Side-chain changes in a minibinder against an SseB domain protein

The target is an SseB protein N-terminal domain-containing protein from Gemmatimonadota.

Target sequence: MLVTRHLSEHSLRGDRAQQLLRFLLEHGADEFSITVMSLLDTPAPFADAFEDELAPYERPVAARRVVTTVETVDVKRPVRLWTFSEASLARLLSFVDTGLLHWPAGPDGWLEDLAIYRHGDLVLGLLSHEREGVLRLTPQEHVDVAALDIPSEPTSTWLDD

Starting binder sequence: GRIYLPEVFEENPEVRELAKKEAVKEYKKLKDSGILEELTNYDLRDILRSVAMDVVYEYFYEN

All structures and binding outcomes here are computed predictions, and none has been measured.

1. Does predicted binding rise after Lys20Met/Arg49Leu in the starting binder? No, it falls sharply. Binder Lys20, in helix 2, rests against target Leu39 and Leu40, while Arg49, in helix 3, contacts target Trp110 and His129 and forms a salt bridge with Glu112. Leucine cannot pair with that acid, which may contribute to the loss. The starting design remains the current lead.

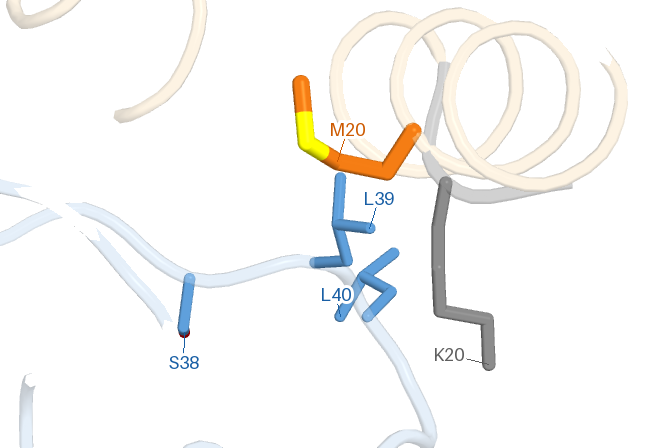
Lys20Met near target Leu39 and Leu40, with the old side chain gray, the new one orange and target residues blue. In every panel, a dashed line is a polar contact in that particular model; the discussion ignores those that don't recur across predictions.

2. Does Ala23Phe/Arg45Ile hurt or help modelled binding? It hurts, and neither change is kept. Binder Arg45, in helix 3, hydrogen-bonds to the backbone of target Leu101 and Ser128 and lies against Ala105 and Trp110. An isoleucine side chain cannot make those bonds. Phenylalanine may also crowd the spot where binder Ala23 grazes target Leu39 and Pro107.

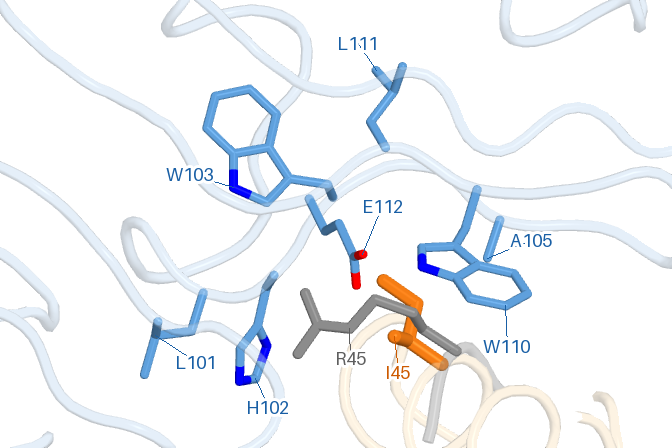
Arg45Ile near target Leu101, Ala105 and Trp110.

3. Does Tyr4Arg/Leu48Tyr give better predicted affinity than the current lead has? No, poorer affinity. Tyr4, in the binder's opening loop, contacts target Thr68 and Arg77, so an arginine here might be repelled. Binder Leu48, in helix 3, meets target Gly106 and Trp110. The variant cannot be placed reliably, leaving the fit of the larger tyrosine unknown.

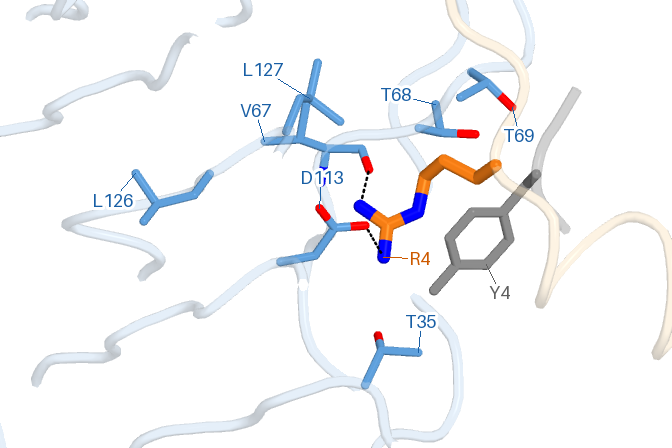
Tyr4Arg near target Val67, Thr68 and Thr69.

4. In computed binding, is Arg45Thr/Arg49Glu an improvement or a regression? A large regression. Both binder arginines lie against target Trp110 in the current lead. Threonine is probably too short to reach the backbone that Arg45 bonds to, and Glu49 would bring a like charge toward target Glu112 in place of a salt bridge.

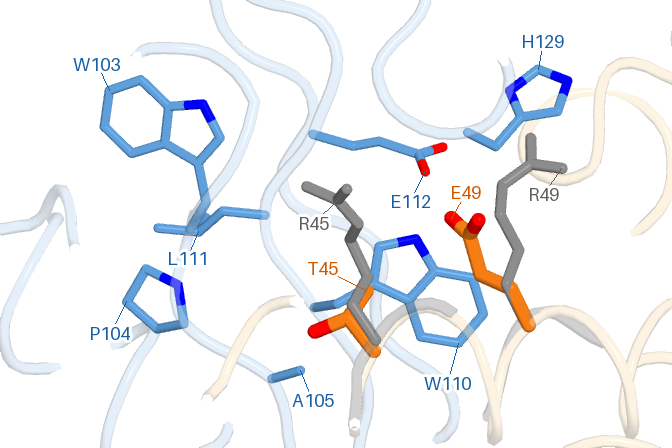
Arg45Thr/Arg49Glu overlaid on the earlier design's pose, near target Trp110, Glu112 and His129.

5. Could you say whether Glu7Asp/Ala19Glu is favourable for predicted binding? No, it is strongly unfavourable. Binder Glu7, in helix 1, forms a salt bridge with target Arg77, and aspartate keeps the charge with less reach. Binder Ala19, in helix 2, sits at the edge of target Leu39, a nonpolar neighbour that may suit glutamate poorly. Either change could be responsible.

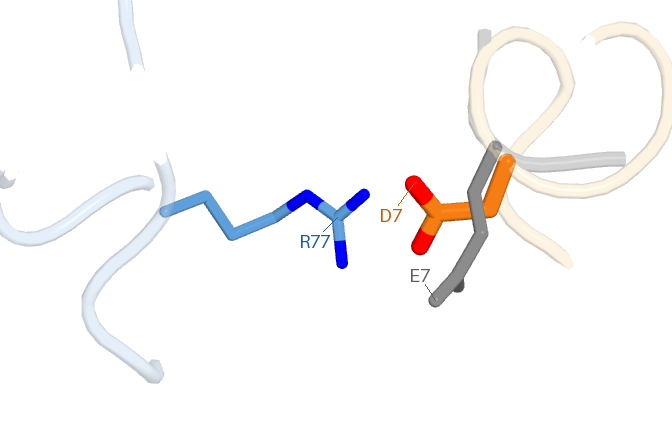
Glu7Asp overlaid on the earlier design's pose, near target Arg77.

6. Is binding expected to rise after Leu5Ser/Asn41Gln? No, it drops steeply. Binder Leu5, in helix 1, touches target Met37, and small, polar serine would likely give up that hydrophobic contact. Binder Asn41, in helix 3, rests on target Trp103. Glutamine preserves the amide, but its extra length may alter the fit.

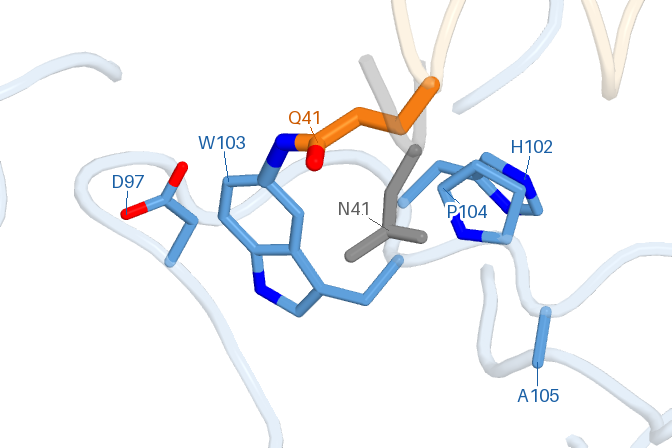
Asn41Gln near target His102, Trp103 and Pro104.

7. Does Asn41Trp/Arg45Leu hurt or help predicted binding? It hurts badly. Binder Trp41 could in principle stack on target Trp103, where the asparagine sits, but no dependable bound structure emerges to show this. Leucine also lacks the hydrogen-bonding group of binder Arg45, so extra hydrophobic surface seems a poor exchange here.

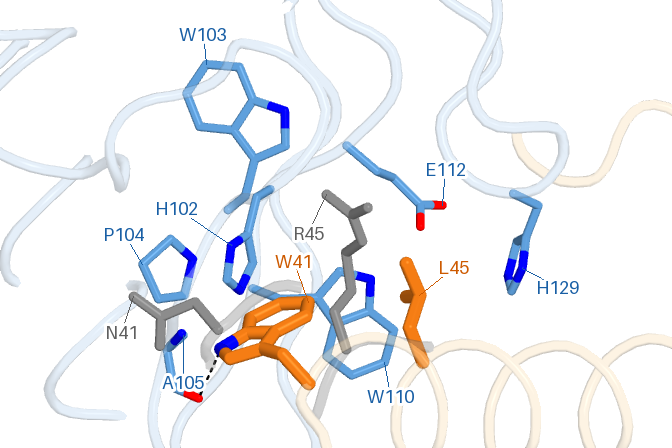
Asn41Trp/Arg45Leu near target Trp103, Ala105 and Trp110.

8. Does Leu5Val/Leu48Met give better computed affinity than the current lead has? No, it is poorer. Both changes preserve hydrophobic character, which suggests that shape matters. Valine may fall short of target Met37, or flexible methionine may settle less well than leucine against target Gly106 and Trp110.

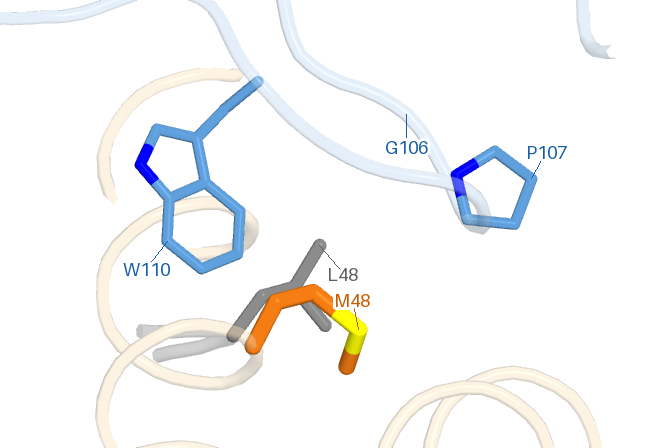
Leu48Met near target Gly106, Pro107 and Trp110.

9. For modelled binding, is Tyr27Gly/Arg45His an improvement or a regression? A regression. Binder Tyr27 covers target Gly106 and Pro107, and glycine removes that ring while possibly loosening helix 2. Histidine can form hydrogen bonds, but probably cannot span the distance that binder Arg45 does to target Leu101 and Ser128.

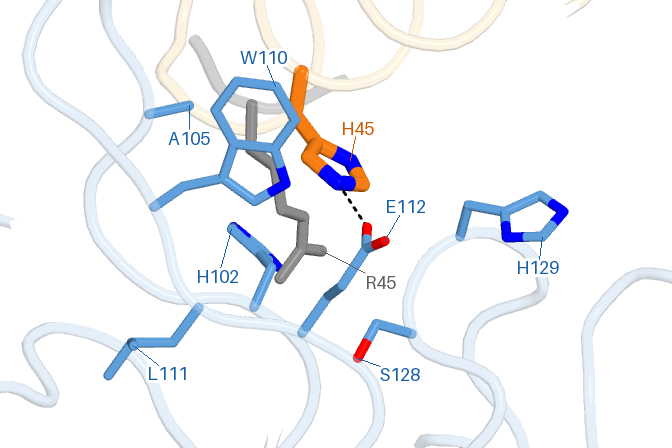
Arg45His near target Ala105, Trp110 and Ser128.

10. Would Ala23Gln/Ala52Leu be favourable for binding? No, it is predicted to be very unfavourable. Both binder alanines only brush the target, Ala23 from helix 2 at Leu39 and Pro107, and Ala52 from helix 3 at Trp110. Light contact need not mean spare room, and a larger side chain at either position may push the partners apart.

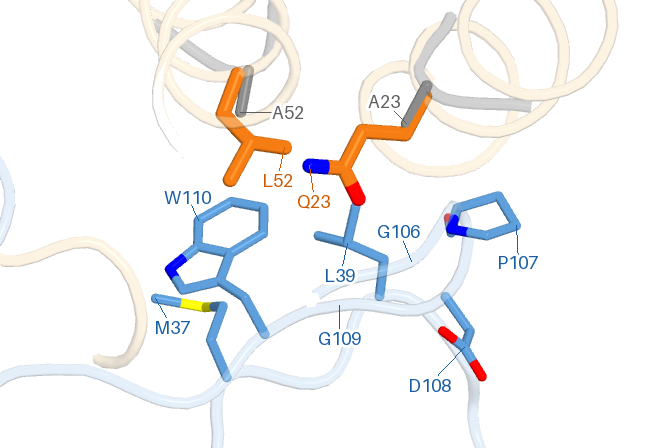
Ala23Gln/Ala52Leu overlaid on the earlier design's pose, near target Leu39, Pro107 and Trp110.

11. Does computed binding rise after Lys20Gln/Leu48Tyr? No, it stays about flat. Binder Gln20 keeps the lysine's contacts with target Leu39 and Leu40, while Tyr48 retains target Gly106 and Trp110 and adds Ala105 and Pro107. Elsewhere, binder Ala23 settles against target Pro107, and binder Leu44 loses target Ala105. Tyrosine can therefore fit, which casts suspicion on Tyr4Arg in variant 3, although Gln20 could be compensating here. The starting design is still the current lead.

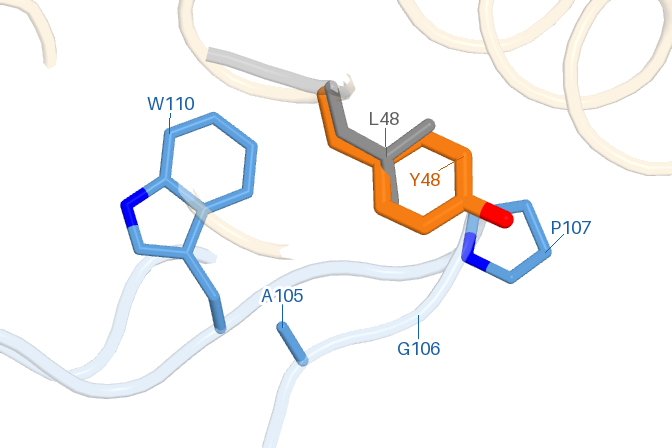
Leu48Tyr near target Ala105, Gly106, Pro107 and Trp110.

12. Is Arg16Lys/Lys20Pro expected to hurt or help binding? It hurts greatly. Binder Arg16, in helix 2, forms a salt bridge with target Asp41, which lysine could in principle preserve. Proline seems the likelier problem, since it lacks a backbone amide hydrogen and may distort the helix where Lys20 meets target Leu39 and Leu40.

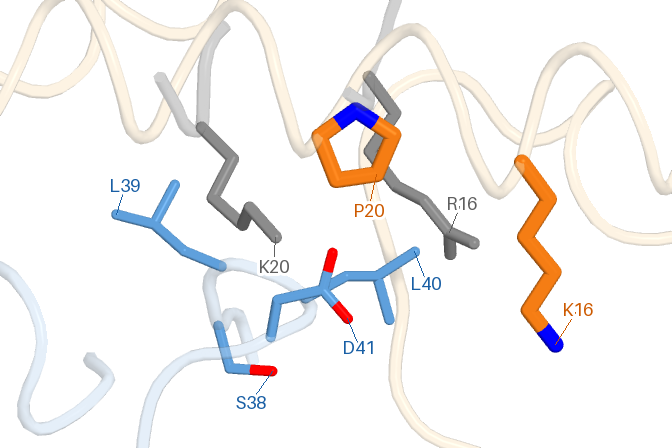
Arg16Lys/Lys20Pro near target Leu39, Leu40 and Asp41.

13. Does Pro6Trp/Arg45Ile improve on the current lead's predicted affinity? No, it is far poorer. Binder Pro6, in helix 1, fits against target Thr35 and Met37, where tryptophan may be too bulky. Isoleucine again removes the side chain that bonds to the backbone of target Leu101 and Ser128, so the two effects cannot be separated.

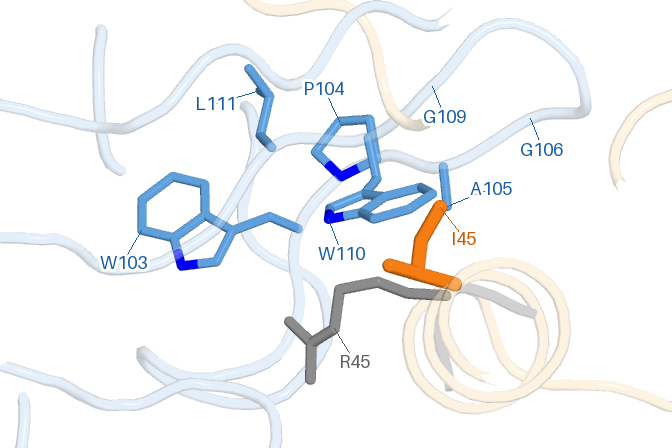
Arg45Ile overlaid on the earlier design's pose, near target Ala105 and Trp110.

14. In predicted binding, is Pro6Trp/Arg49Glu a step forward or back? A long step back. The possible crowding at target Thr35 and Met37 now comes with a charge reversal facing target Glu112. Each change has appeared in another losing pair, but neither has been tested alone.

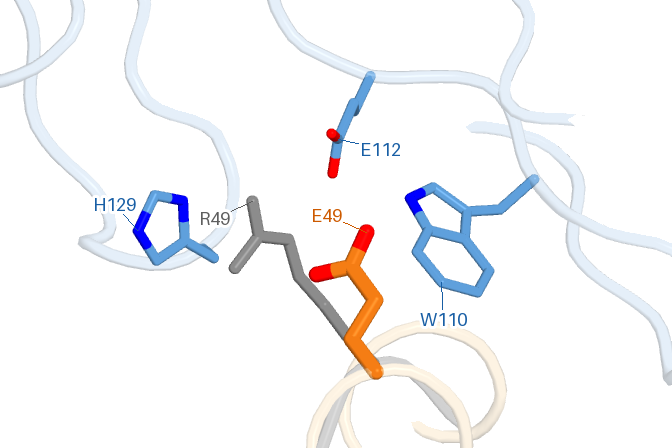
Arg49Glu overlaid on the earlier design's pose, near target Trp110, Glu112 and His129.

15. Could you say whether Gly1Lys/Ala19Gly favours modelled binding? No, it is unfavourable. Binder Gly1, at the chain's tip, hardly reaches target Thr69, and binder Ala19 only skims target Leu39. These slight contacts do not explain the result, though glycine might destabilise helix 2.

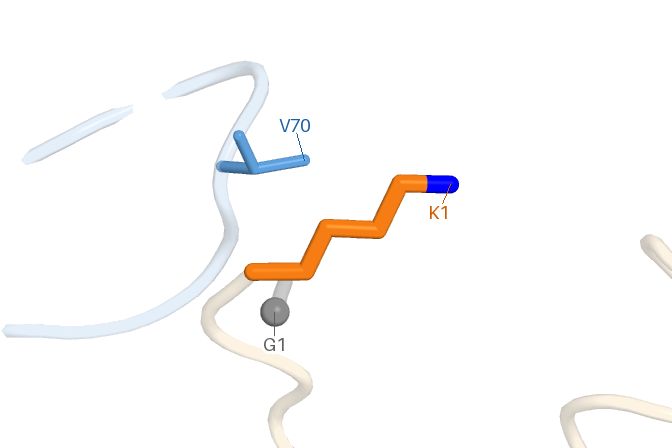
Gly1Lys near target Val70.

16. Does predicted binding go up after Arg2Lys/Tyr42Leu? No, it goes down, leaving the current lead unchanged. Arg2, in the binder's opening loop, makes only glancing contact with target Thr68 and Thr69. Binder Tyr42, in helix 3, lies against target His102 and Arg131 and hydrogen-bonds to the latter. Leucine changes the shape and cannot make that bond, but without a trustworthy bound model the cause remains open.

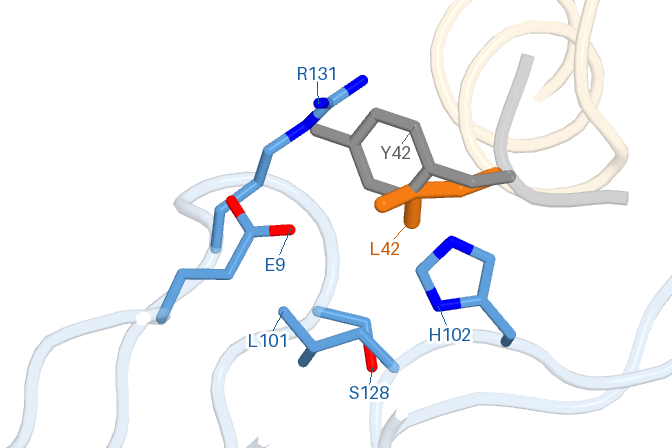
Tyr42Leu near target Leu101, His102 and Arg131.

17. Does Lys20His/Val24Trp hurt or help computed binding? It helps greatly, and this variant becomes the current lead. Binder His20 keeps the lysine's contacts with target Leu39 and Leu40 and adds a hydrogen bond to Asp108. One turn along helix 2, where Val24 scarcely reached target Pro107, Trp24 lies against Pro107 and Asp108 and also hydrogen-bonds to that aspartate. Rings bearing an NH group plausibly suit this loop because they offer both a flat surface and a donor, though neither change can take the credit alone. Binder Arg16 also gains packing against target Leu40 and Asp41, binder Glu17 no longer sits near the like charge of Asp41, and binder Leu44 loses target Ala105.

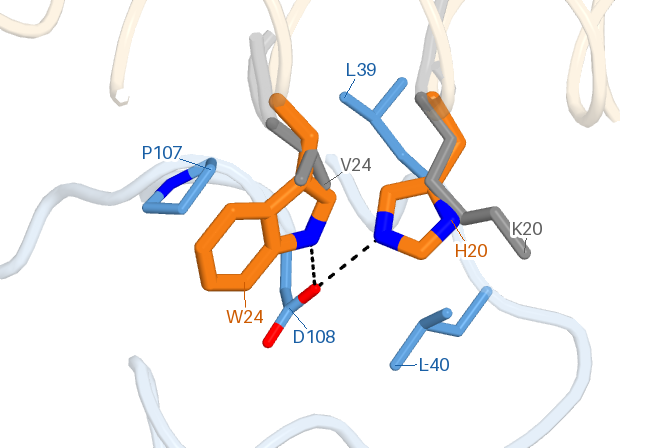
Lys20His/Val24Trp near target Leu39, Leu40, Pro107 and Asp108.

18. In predicted binding, is Tyr4Trp/Tyr42Val an improvement or a regression over the current lead? An improvement, and both changes are kept. Binder Tyr4 by now lies against target Thr72 and Val75, and Trp4 meets the same pair, perhaps covering them better. Binder Val42 keeps the tyrosine's contacts with target Leu101, His102 and Arg131 but loses the hydrogen bond to Arg131, which thus appears dispensable here. Binder Arg49 gains a salt bridge with target Glu71. Either change, or that indirect gain, might account for the result.

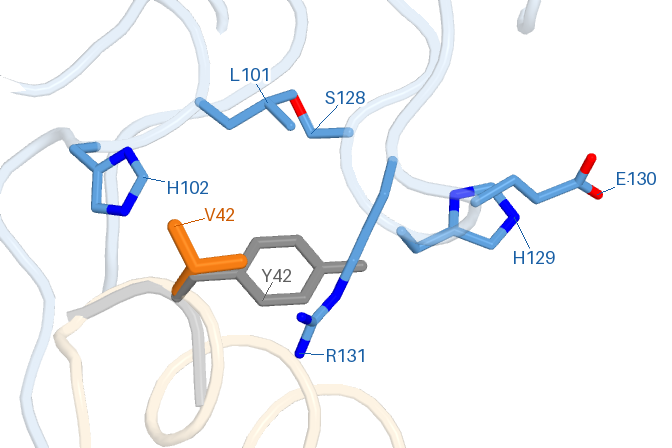
Tyr42Val near target Leu101, His102 and Arg131.

The best design is variant 18, which carries Tyr4Trp/Lys20His/Val24Trp/Tyr42Val and is predicted to bind far better than the starting binder.

Final binder sequence: GRIWLPEVFEENPEVRELAHKEAWKEYKKLKDSGILEELTNVDLRDILRSVAMDVVYEYFYEN

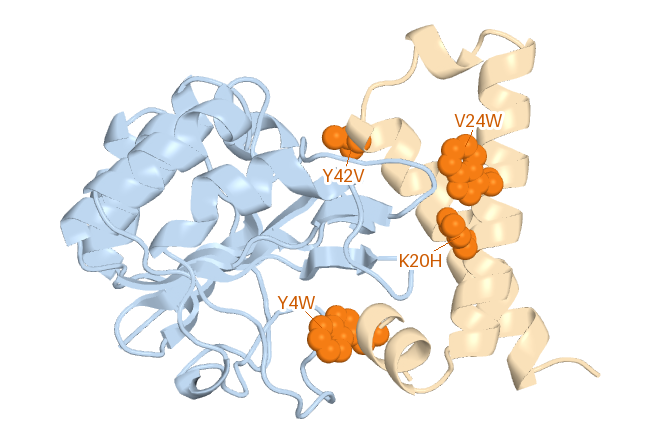
The whole final complex, with the target pale blue, the binder pale orange and side chains that differ from the start as orange spheres.

The predictions favour hydrogen-bonding rings at binder positions 20 and 24, where histidine and tryptophan together cover target Leu39, Leu40 and Pro107 and share Asp108. They also favour keeping the arginines at 45 and 49, which both lie against target Trp110. The first bonds to the backbone of target Leu101 and Ser128, and the second pairs with target Glu71 and Glu112. Every variant replacing either fares worse, although each carries two changes.

Around these positions, the models favour an aromatic residue at binder position 4 against target Thr72 and Val75, nonpolar Leu5, Pro6 and Phe9 against target Met37, and Tyr27 against target Pro107. Binder Glu7 and Glu11 supply acids for target Arg77, as binder Asp43 and Asp46 do for target Arg131. Valine serves at binder position 42 alongside Trp4, and position 48 takes leucine or, alongside Gln20, tyrosine.

With the caution that paired changes require, the predictions argue against an acid at binder position 49, proline or glycine within helix 2, smaller side chains at 5, and added bulk at 6, 19, 23 or 52.